The target, a bacterial DUF600 family protein: MSDIREDKNTLNGMFQELSNVIVPSLPAEWIKIVAGYFIETESKVSHFQLFVLNENDDDYLDLVKESWESDKYDNAIVDAEDVCKKIHEICCKVGDDWSMMTFVVECDGAYNVDYSYEPIKSYDARYLLDWQSSYLA

The starting design, a 73-residue minibinder: MKKAIKILIKILENAMENPEEKYLYGQLLKNHLKEAYENKESDKLIELYEYVLEGKITEESIDEIYEILKKEE

Computed backbone of the complex, before any changes:
């Protein structure tokens, strides 16, 4: 059984680490990061989304989609997924088994974390499209 | 065993029906193959994941994987 105060301090450190593994790969003009980590309800297979808004751009850059054609962001994506997995494990130890976590970071260092508990189906990507519509507007 | 293949086929069918979202279904596919590989669910899925890792997942490799798995059906 975990000390709730120690777990909160650990989580705060993990969110700082999540920023630290992503930011060095980004262009200097980045202004907002939107990351999502998702766990299918029955299969427990996980998914990751990583978007970056740069100054003077109207649209987010989809870093996971970029990894289909380039190795530039591979390490950031792998490291960020690993941090998200550890965050979920810590949350589950205290009974907080969310299905979606959204991490939003602004260039001034402010961040916000949102959780969702809605079931996720294994073969349907619609929840990812809905998530993008909500967070990338 | 065959449950994992059924899920993969459904993901691929949805990718074909929704070509503008193939990149998302490709991500679902890769992650399900990775889970099957790590759990050693079948020799075929292990070989398929290793094949996919060597070539990286692309829209073209999604089509190839679909044809491979469809022949198993």

The site combines several pieces of the target. Helices supply V64, K65 and W68, along with A125, L128 and L129. Strands contribute E40, V45, S46, H47 and Q49, and a loop runs from S122 to D124. The binder lays its second helix across this surface, with its first helix beside the target's Y123. Every structure and effect on binding described here is a computed best guess, not a measurement.

We begin with Q27E. The binder's Q27, in the second helix, hydrogen bonds to the target's Q49 and rests against V64. Should this replacement be made, recognition of the target is predicted to improve. The glutamate keeps V64 and trades Q49 for a hydrogen bond to the target's W68. A charged carboxylate is a good acceptor for a tryptophan's ring NH, which may explain the gain. Q27E is carried forward into the running best.

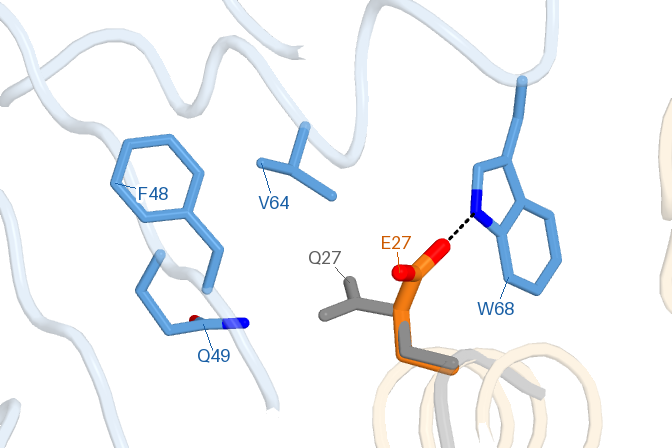
Q27E beside the target's Q49, V64 and W68, with the old side chain in gray, the new one in orange and target residues in blue. Here and below, any dashes link polar atoms that lie close in one sampled model; the text goes by what most predictions agree on, which may be fewer bonds.

E27K reverses the charge on that glutamate, which touches the target's V64 and bonds to W68. Here's my read on the prediction: probably a large loss in affinity. Lysine still reaches V64, but the W68 bond is gone, presumably because its charged amine cannot accept a hydrogen bond. E27 stays.

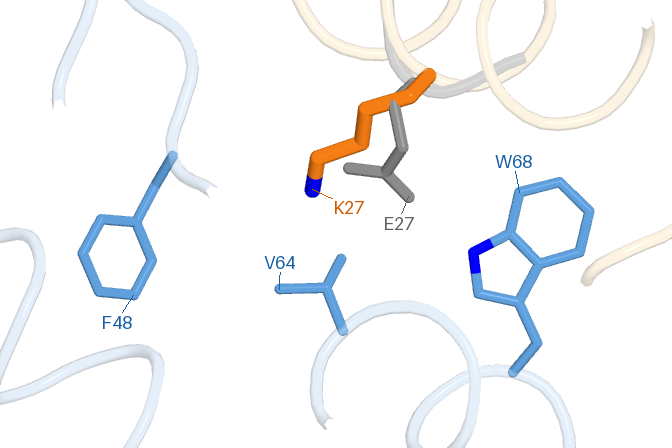
E27K with the target's F48, V64 and W68.

Farther along the second helix, H32 hydrogen bonds to the target's E40 and sits against both E40 and V45. The binder receives H32Y, and the computed outcome for binding is a steep decline. Tyrosine keeps those contacts and adds hydrogen bonds to the target's S43 and S122, while the binder's L24 loses touch with the target's L128. The longer side chain may shift the helix, so that extra bonds here cost packing elsewhere.

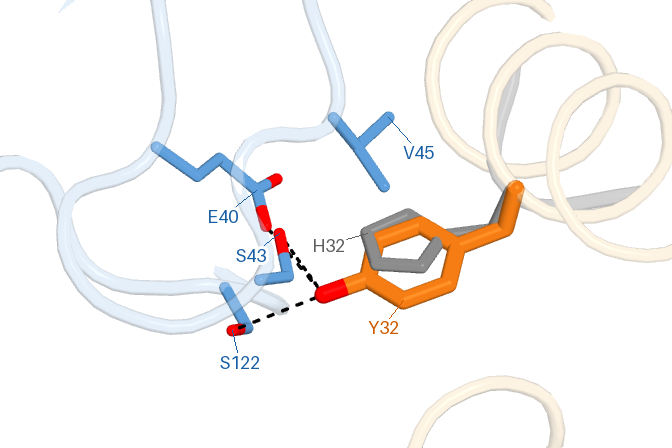
H32Y among the target's E40, S43, V45 and S122.

The next variant combines N14V and N31L. In the first helix, N14 hydrogen bonds to the backbone of the target's Y123. In the second, N31 bonds to the target's S46 backbone and to H47, which it also leans on. Versus the running best, this variant is predicted to be a much weaker binder. No reliable bound arrangement emerges, so there are no new contacts to read. Neither new side chain can hydrogen bond, a plausible cause, though the blame can't be divided between them.

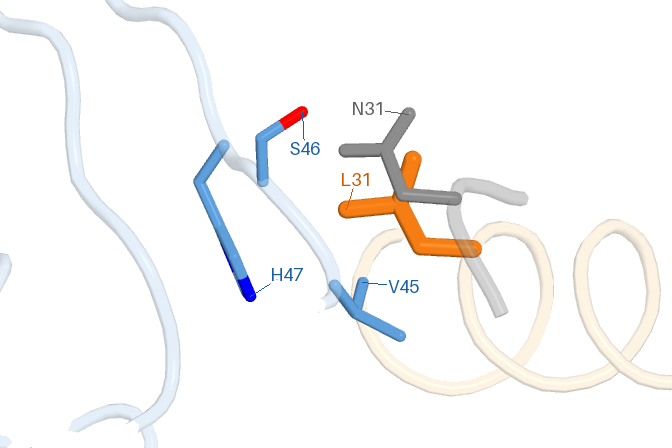
N31L near the target's V45, S46 and H47.

Y25L replaces a second-helix tyrosine that lies against the target's D124 and A125 and hydrogen bonds to the A125 backbone. The expected affinity trails that of the running best by a wide margin. Leucine retains the packing on A125 but loses D124 and the bond. Hydrophobic bulk alone seems a poor substitute for a long ring tipped with a hydroxyl.

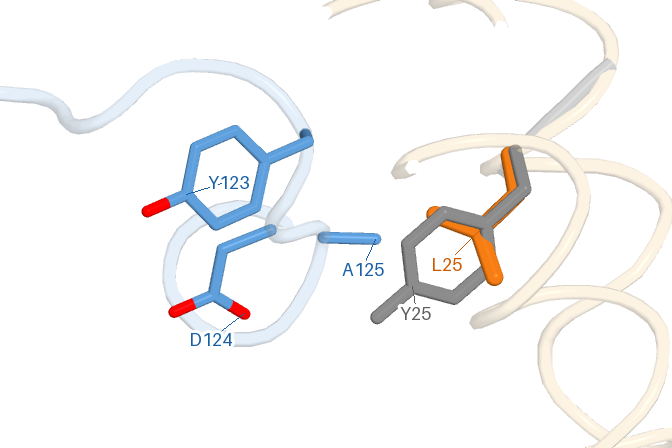
Y25L alongside the target's Y123, D124 and A125.

E27M returns to the glutamate that meets the target's V64 and W68. With this replacement, recognition should deteriorate, according to the prediction. Methionine gives up both partners and settles against the target's H47. Like lysine, it offers no good acceptor for W68, which supports the idea that this bond makes glutamate useful.

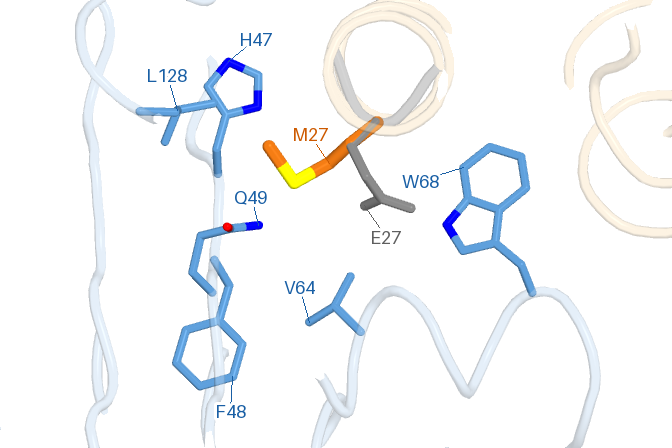
E27M with the target's H47, Q49, V64 and W68.

L24I and Y25R change neighbors in the second helix. L24 nestles against the target's A125, L128 and L129, while Y25 covers D124 and A125 and bonds to the latter's backbone. My read is a large predicted drop in affinity. Isoleucine loses A125, and arginine holds only A125, forming no salt bridge with D124. The binder's N14 also releases the target's Y123 backbone. A looser grip around this loop is the likely cause, but either replacement could be responsible.

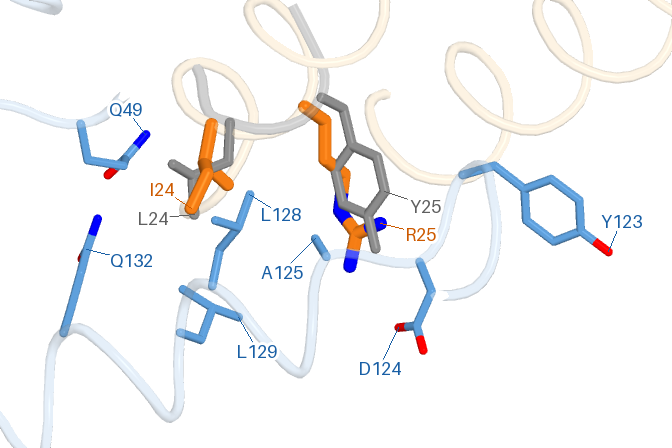
L24I and Y25R facing the target's D124, A125, L128 and L129.

In the first helix, K10 and I11 both rest on the target's Y123. They are changed together, K10F and I11L, and modelled binding declines sharply. Both new side chains still touch Y123, so the contacts don't explain the result. Placing an aromatic ring next to a tyrosine is no guarantee of a better fit.

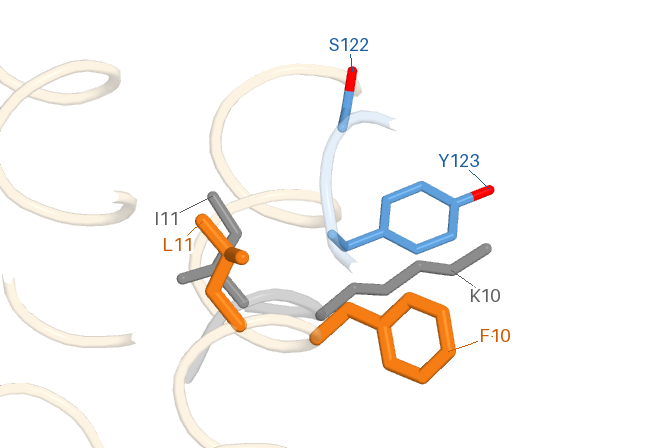
K10F and I11L by the target's S122 and Y123.

H32D comes paired with K34Y, both in the second helix. H32 bonds to the target's E40 and packs against it and V45, whereas K34 only grazes E81. Against the running best, this variant is expected to bind far more weakly. Aspartate keeps V45 but puts a negative charge beside E40, and the tyrosine finds no lasting partner. Repulsion in place of a hydrogen bond is a reasonable suspect, although K34Y may contribute.

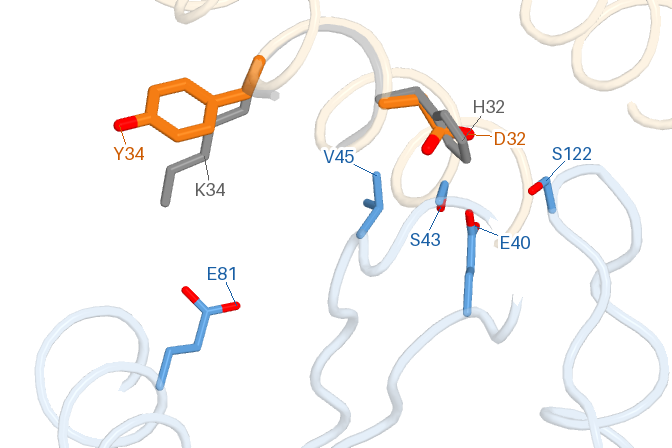
H32D and K34Y with the target's E40, V45 and E81.

Another pairing is E21K with H32Q. E21, in the loop before the second helix, touches the target's L129, and H32 meets E40 and V45. The predicted affinity falls far short of the running best. Lysine keeps L129. Glutamine preserves the E40 hydrogen bond and the V45 contact, but no longer packs against E40. Together with the tyrosine and aspartate variants, this suggests that histidine's compact ring matters, though the charge reversal at position 21 clouds the comparison.

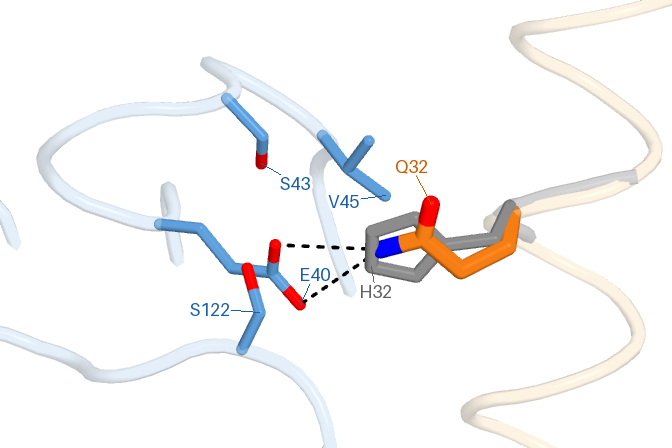
H32Q near the target's E40, S43, V45 and S122.

L28T alters a second-helix leucine that spans the target's H47 and A125. Make this replacement, and recognition is expected to worsen. Threonine reaches H47 but not A125, and the binder's Y25 loses its bond to the A125 backbone. The binder's H32 picks up the target's S122, apparently too little to make up for a smaller, more polar residue in the middle of the interface.

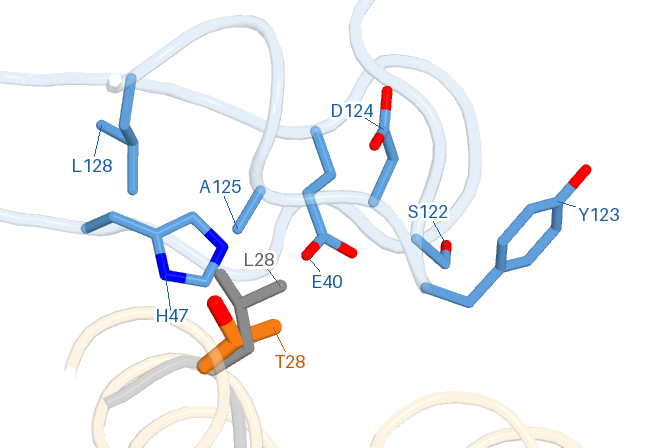
L28T with the target's H47, Y123 and A125.

N14D makes an acid of the first-helix amide that bonds to the target's Y123 backbone. I read the computed result as a probable large loss in affinity. Aspartate hardly reaches Y123, and the binder's Y25 also loses its D124 packing and A125 bond. Asparagine likely donates to a backbone carbonyl, something neither aspartate nor the earlier valine can do with its side chain.

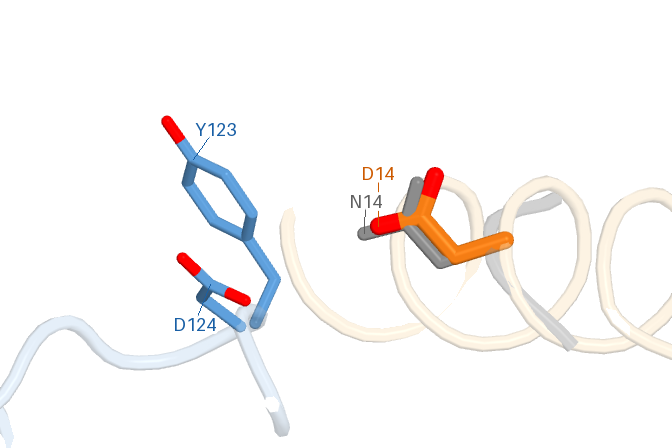
N14D next to the target's Y123 and D124.

Over in the fourth helix, I62 leans on the target's W68. The change is I62D, and the predicted outcome is a decline in binding. Aspartate makes no consistent contact with the target. The binder's K56 also leaves W68, and its N31 loses the bond to the S46 backbone. A short, charged side chain is probably a poor cover for the tryptophan's broad ring.

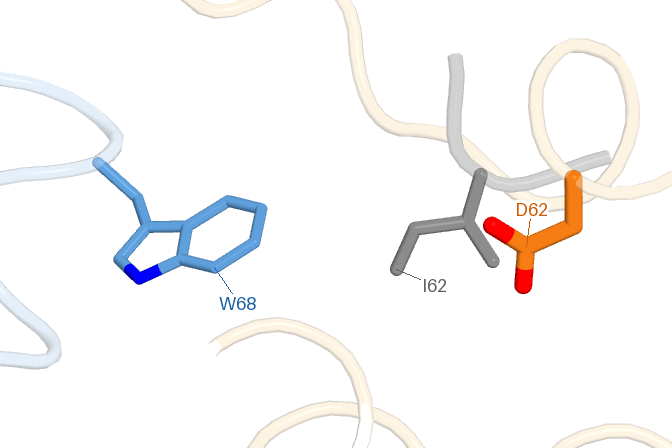
I62D and the target's W68.

L24T changes only the leucine that sits among the target's A125, L128 and L129. Compared with the running best, this is probably the weaker binder in the model. Threonine holds on to L128 alone. Both it and isoleucine branch close to the backbone, and both lose A125, so this hydrophobic patch may need leucine's shape and reach.

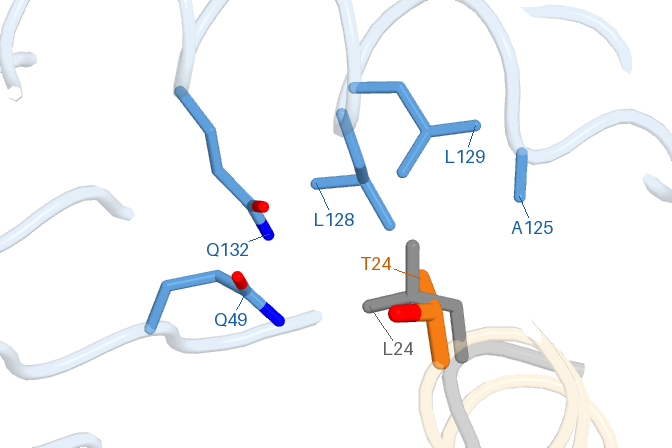
L24T facing the target's A125, L128 and L129.

Now I11L appears by itself, replacing the first-helix isoleucine that rests on the target's Y123. Its computed affinity trails that of the running best. Leucine touches the same tyrosine, so the contacts offer no explanation. The loss is smaller than with K10F included, which suggests that the phenylalanine carries a cost of its own in that pair.

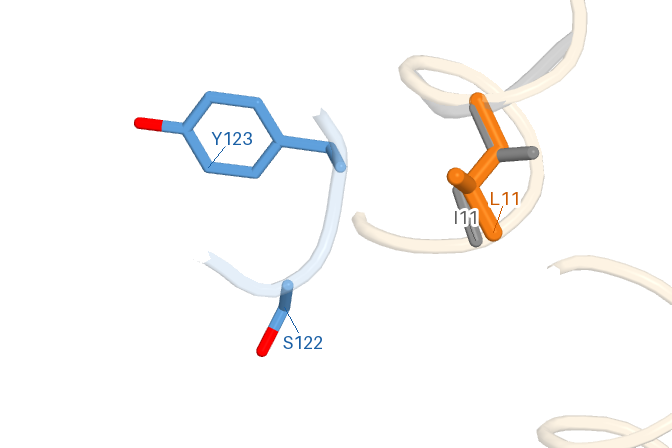
I11L beside the target's S122 and Y123.

I7E and T58W work at the margins. I7, in the first helix, brushes the target's S122 and Y123, and T58, in a loop, only skims W68. Should both be made, predicted recognition deteriorates. The glutamate remains peripheral. The new tryptophan packs against W68, while the binder's Y23 loses that contact and bonds to the target's Q132. One ring may simply be displacing another, but the effect of I7E can't be separated out.

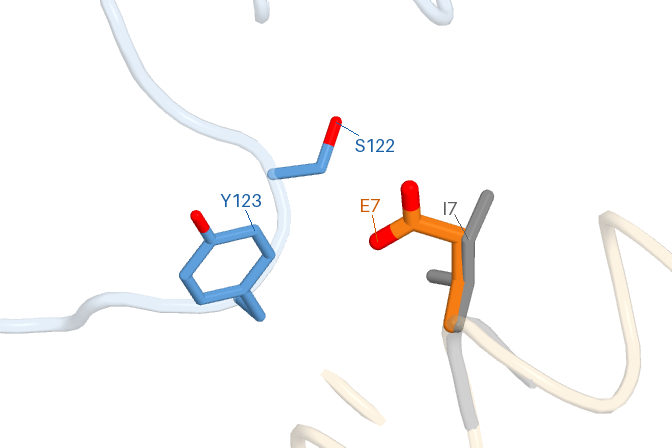
I7E near the target's S122 and Y123.

Y25S puts a small residue in place of the tyrosine that covers the target's D124 and A125 and bonds to the A125 backbone. My reading of the model is a large loss in affinity. Serine scarcely touches A125, and the binder's N14 loses its bond to the target's Y123. Taken with leucine and arginine, this suggests that the position needs both the ring and a hydroxyl held at the right distance.

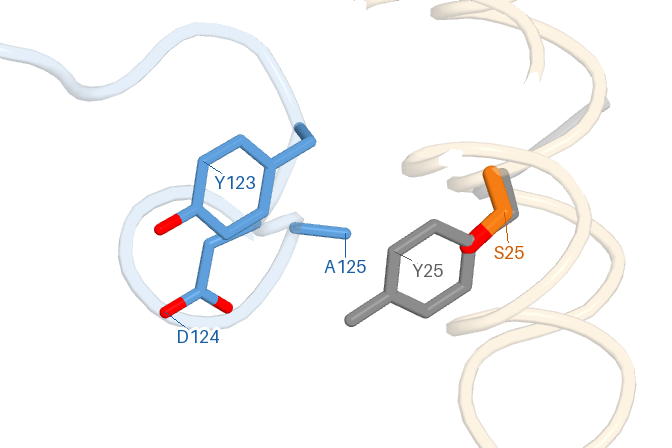
Y25S alongside the target's Y123, D124 and A125.

E50I in the third helix and D63Q in the fourth replace acids that make no sustained contact with the target. With both changes, the computed outcome for binding is an improvement. Neither new residue engages the target either, but the binder's E27, K30 and V52 now pack against the target's W68, while its K56 lets go of S67, W68 and D74. Removing negative charge may help against an acidic target, or the helices may settle differently. The effect looks indirect, and neither replacement can take sole credit. Both are carried forward.

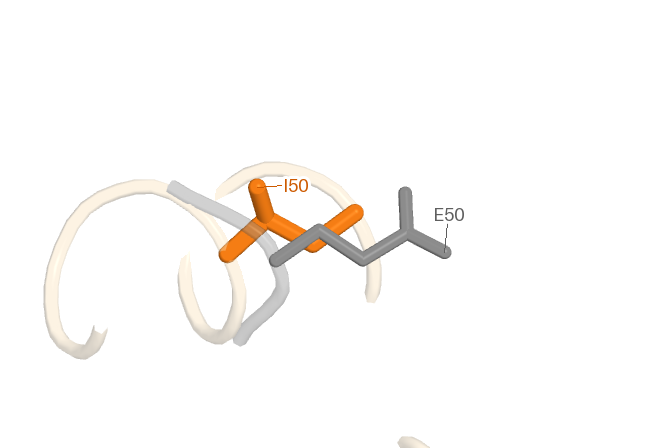
E50I, with no target residue close enough to be drawn.

The best design overall carries Q27E, E50I and D63Q: MKKAIKILIKILENAMENPEEKYLYGELLKNHLKEAYENKESDKLIELYIYVLEGKITEESIQEIYEILKKEE

It has a confidently modelled interface and is predicted to bind better than the starting design.

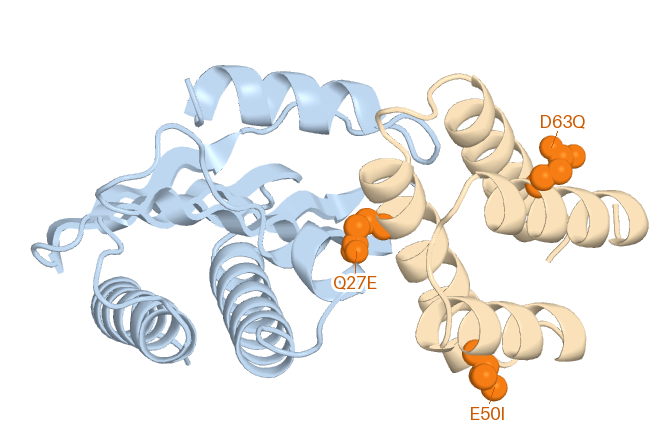
The final complex, with the target in pale blue, the binder in pale orange and side chains that differ from the start as orange spheres.

So what does this target want? The predictions favor a second helix that fits closely, with leucines at binder positions 24 and 28 covering the target's A125, L128, L129 and H47. They favor tyrosine at 25 and asparagine at 14 to grip the target's backbone at A125 and Y123, with I11 and K10 against the Y123 ring. On the strands, they favor histidine at 32 for the target's E40 and V45. Asparagine at 31 bonds to S46 and H47 and looks worth keeping, though it is only ever replaced in a pair.

The target's W68 appears to want an acceptor, best supplied here by glutamate at 27, and nonpolar surface around its ring, which the binder's Y23, K30, V52 and I57 provide in the final model. Away from the interface, the predictions favor isoleucine at 50 and glutamine at 63 as a pair.

They argue against shrinking the central hydrophobic residues, placing acids at 14, 32 or 62, and putting lysine or methionine at 27. They also argue against adding aromatic bulk just to gain contacts, especially where it disturbs the packing and backbone hydrogen bonds already in place.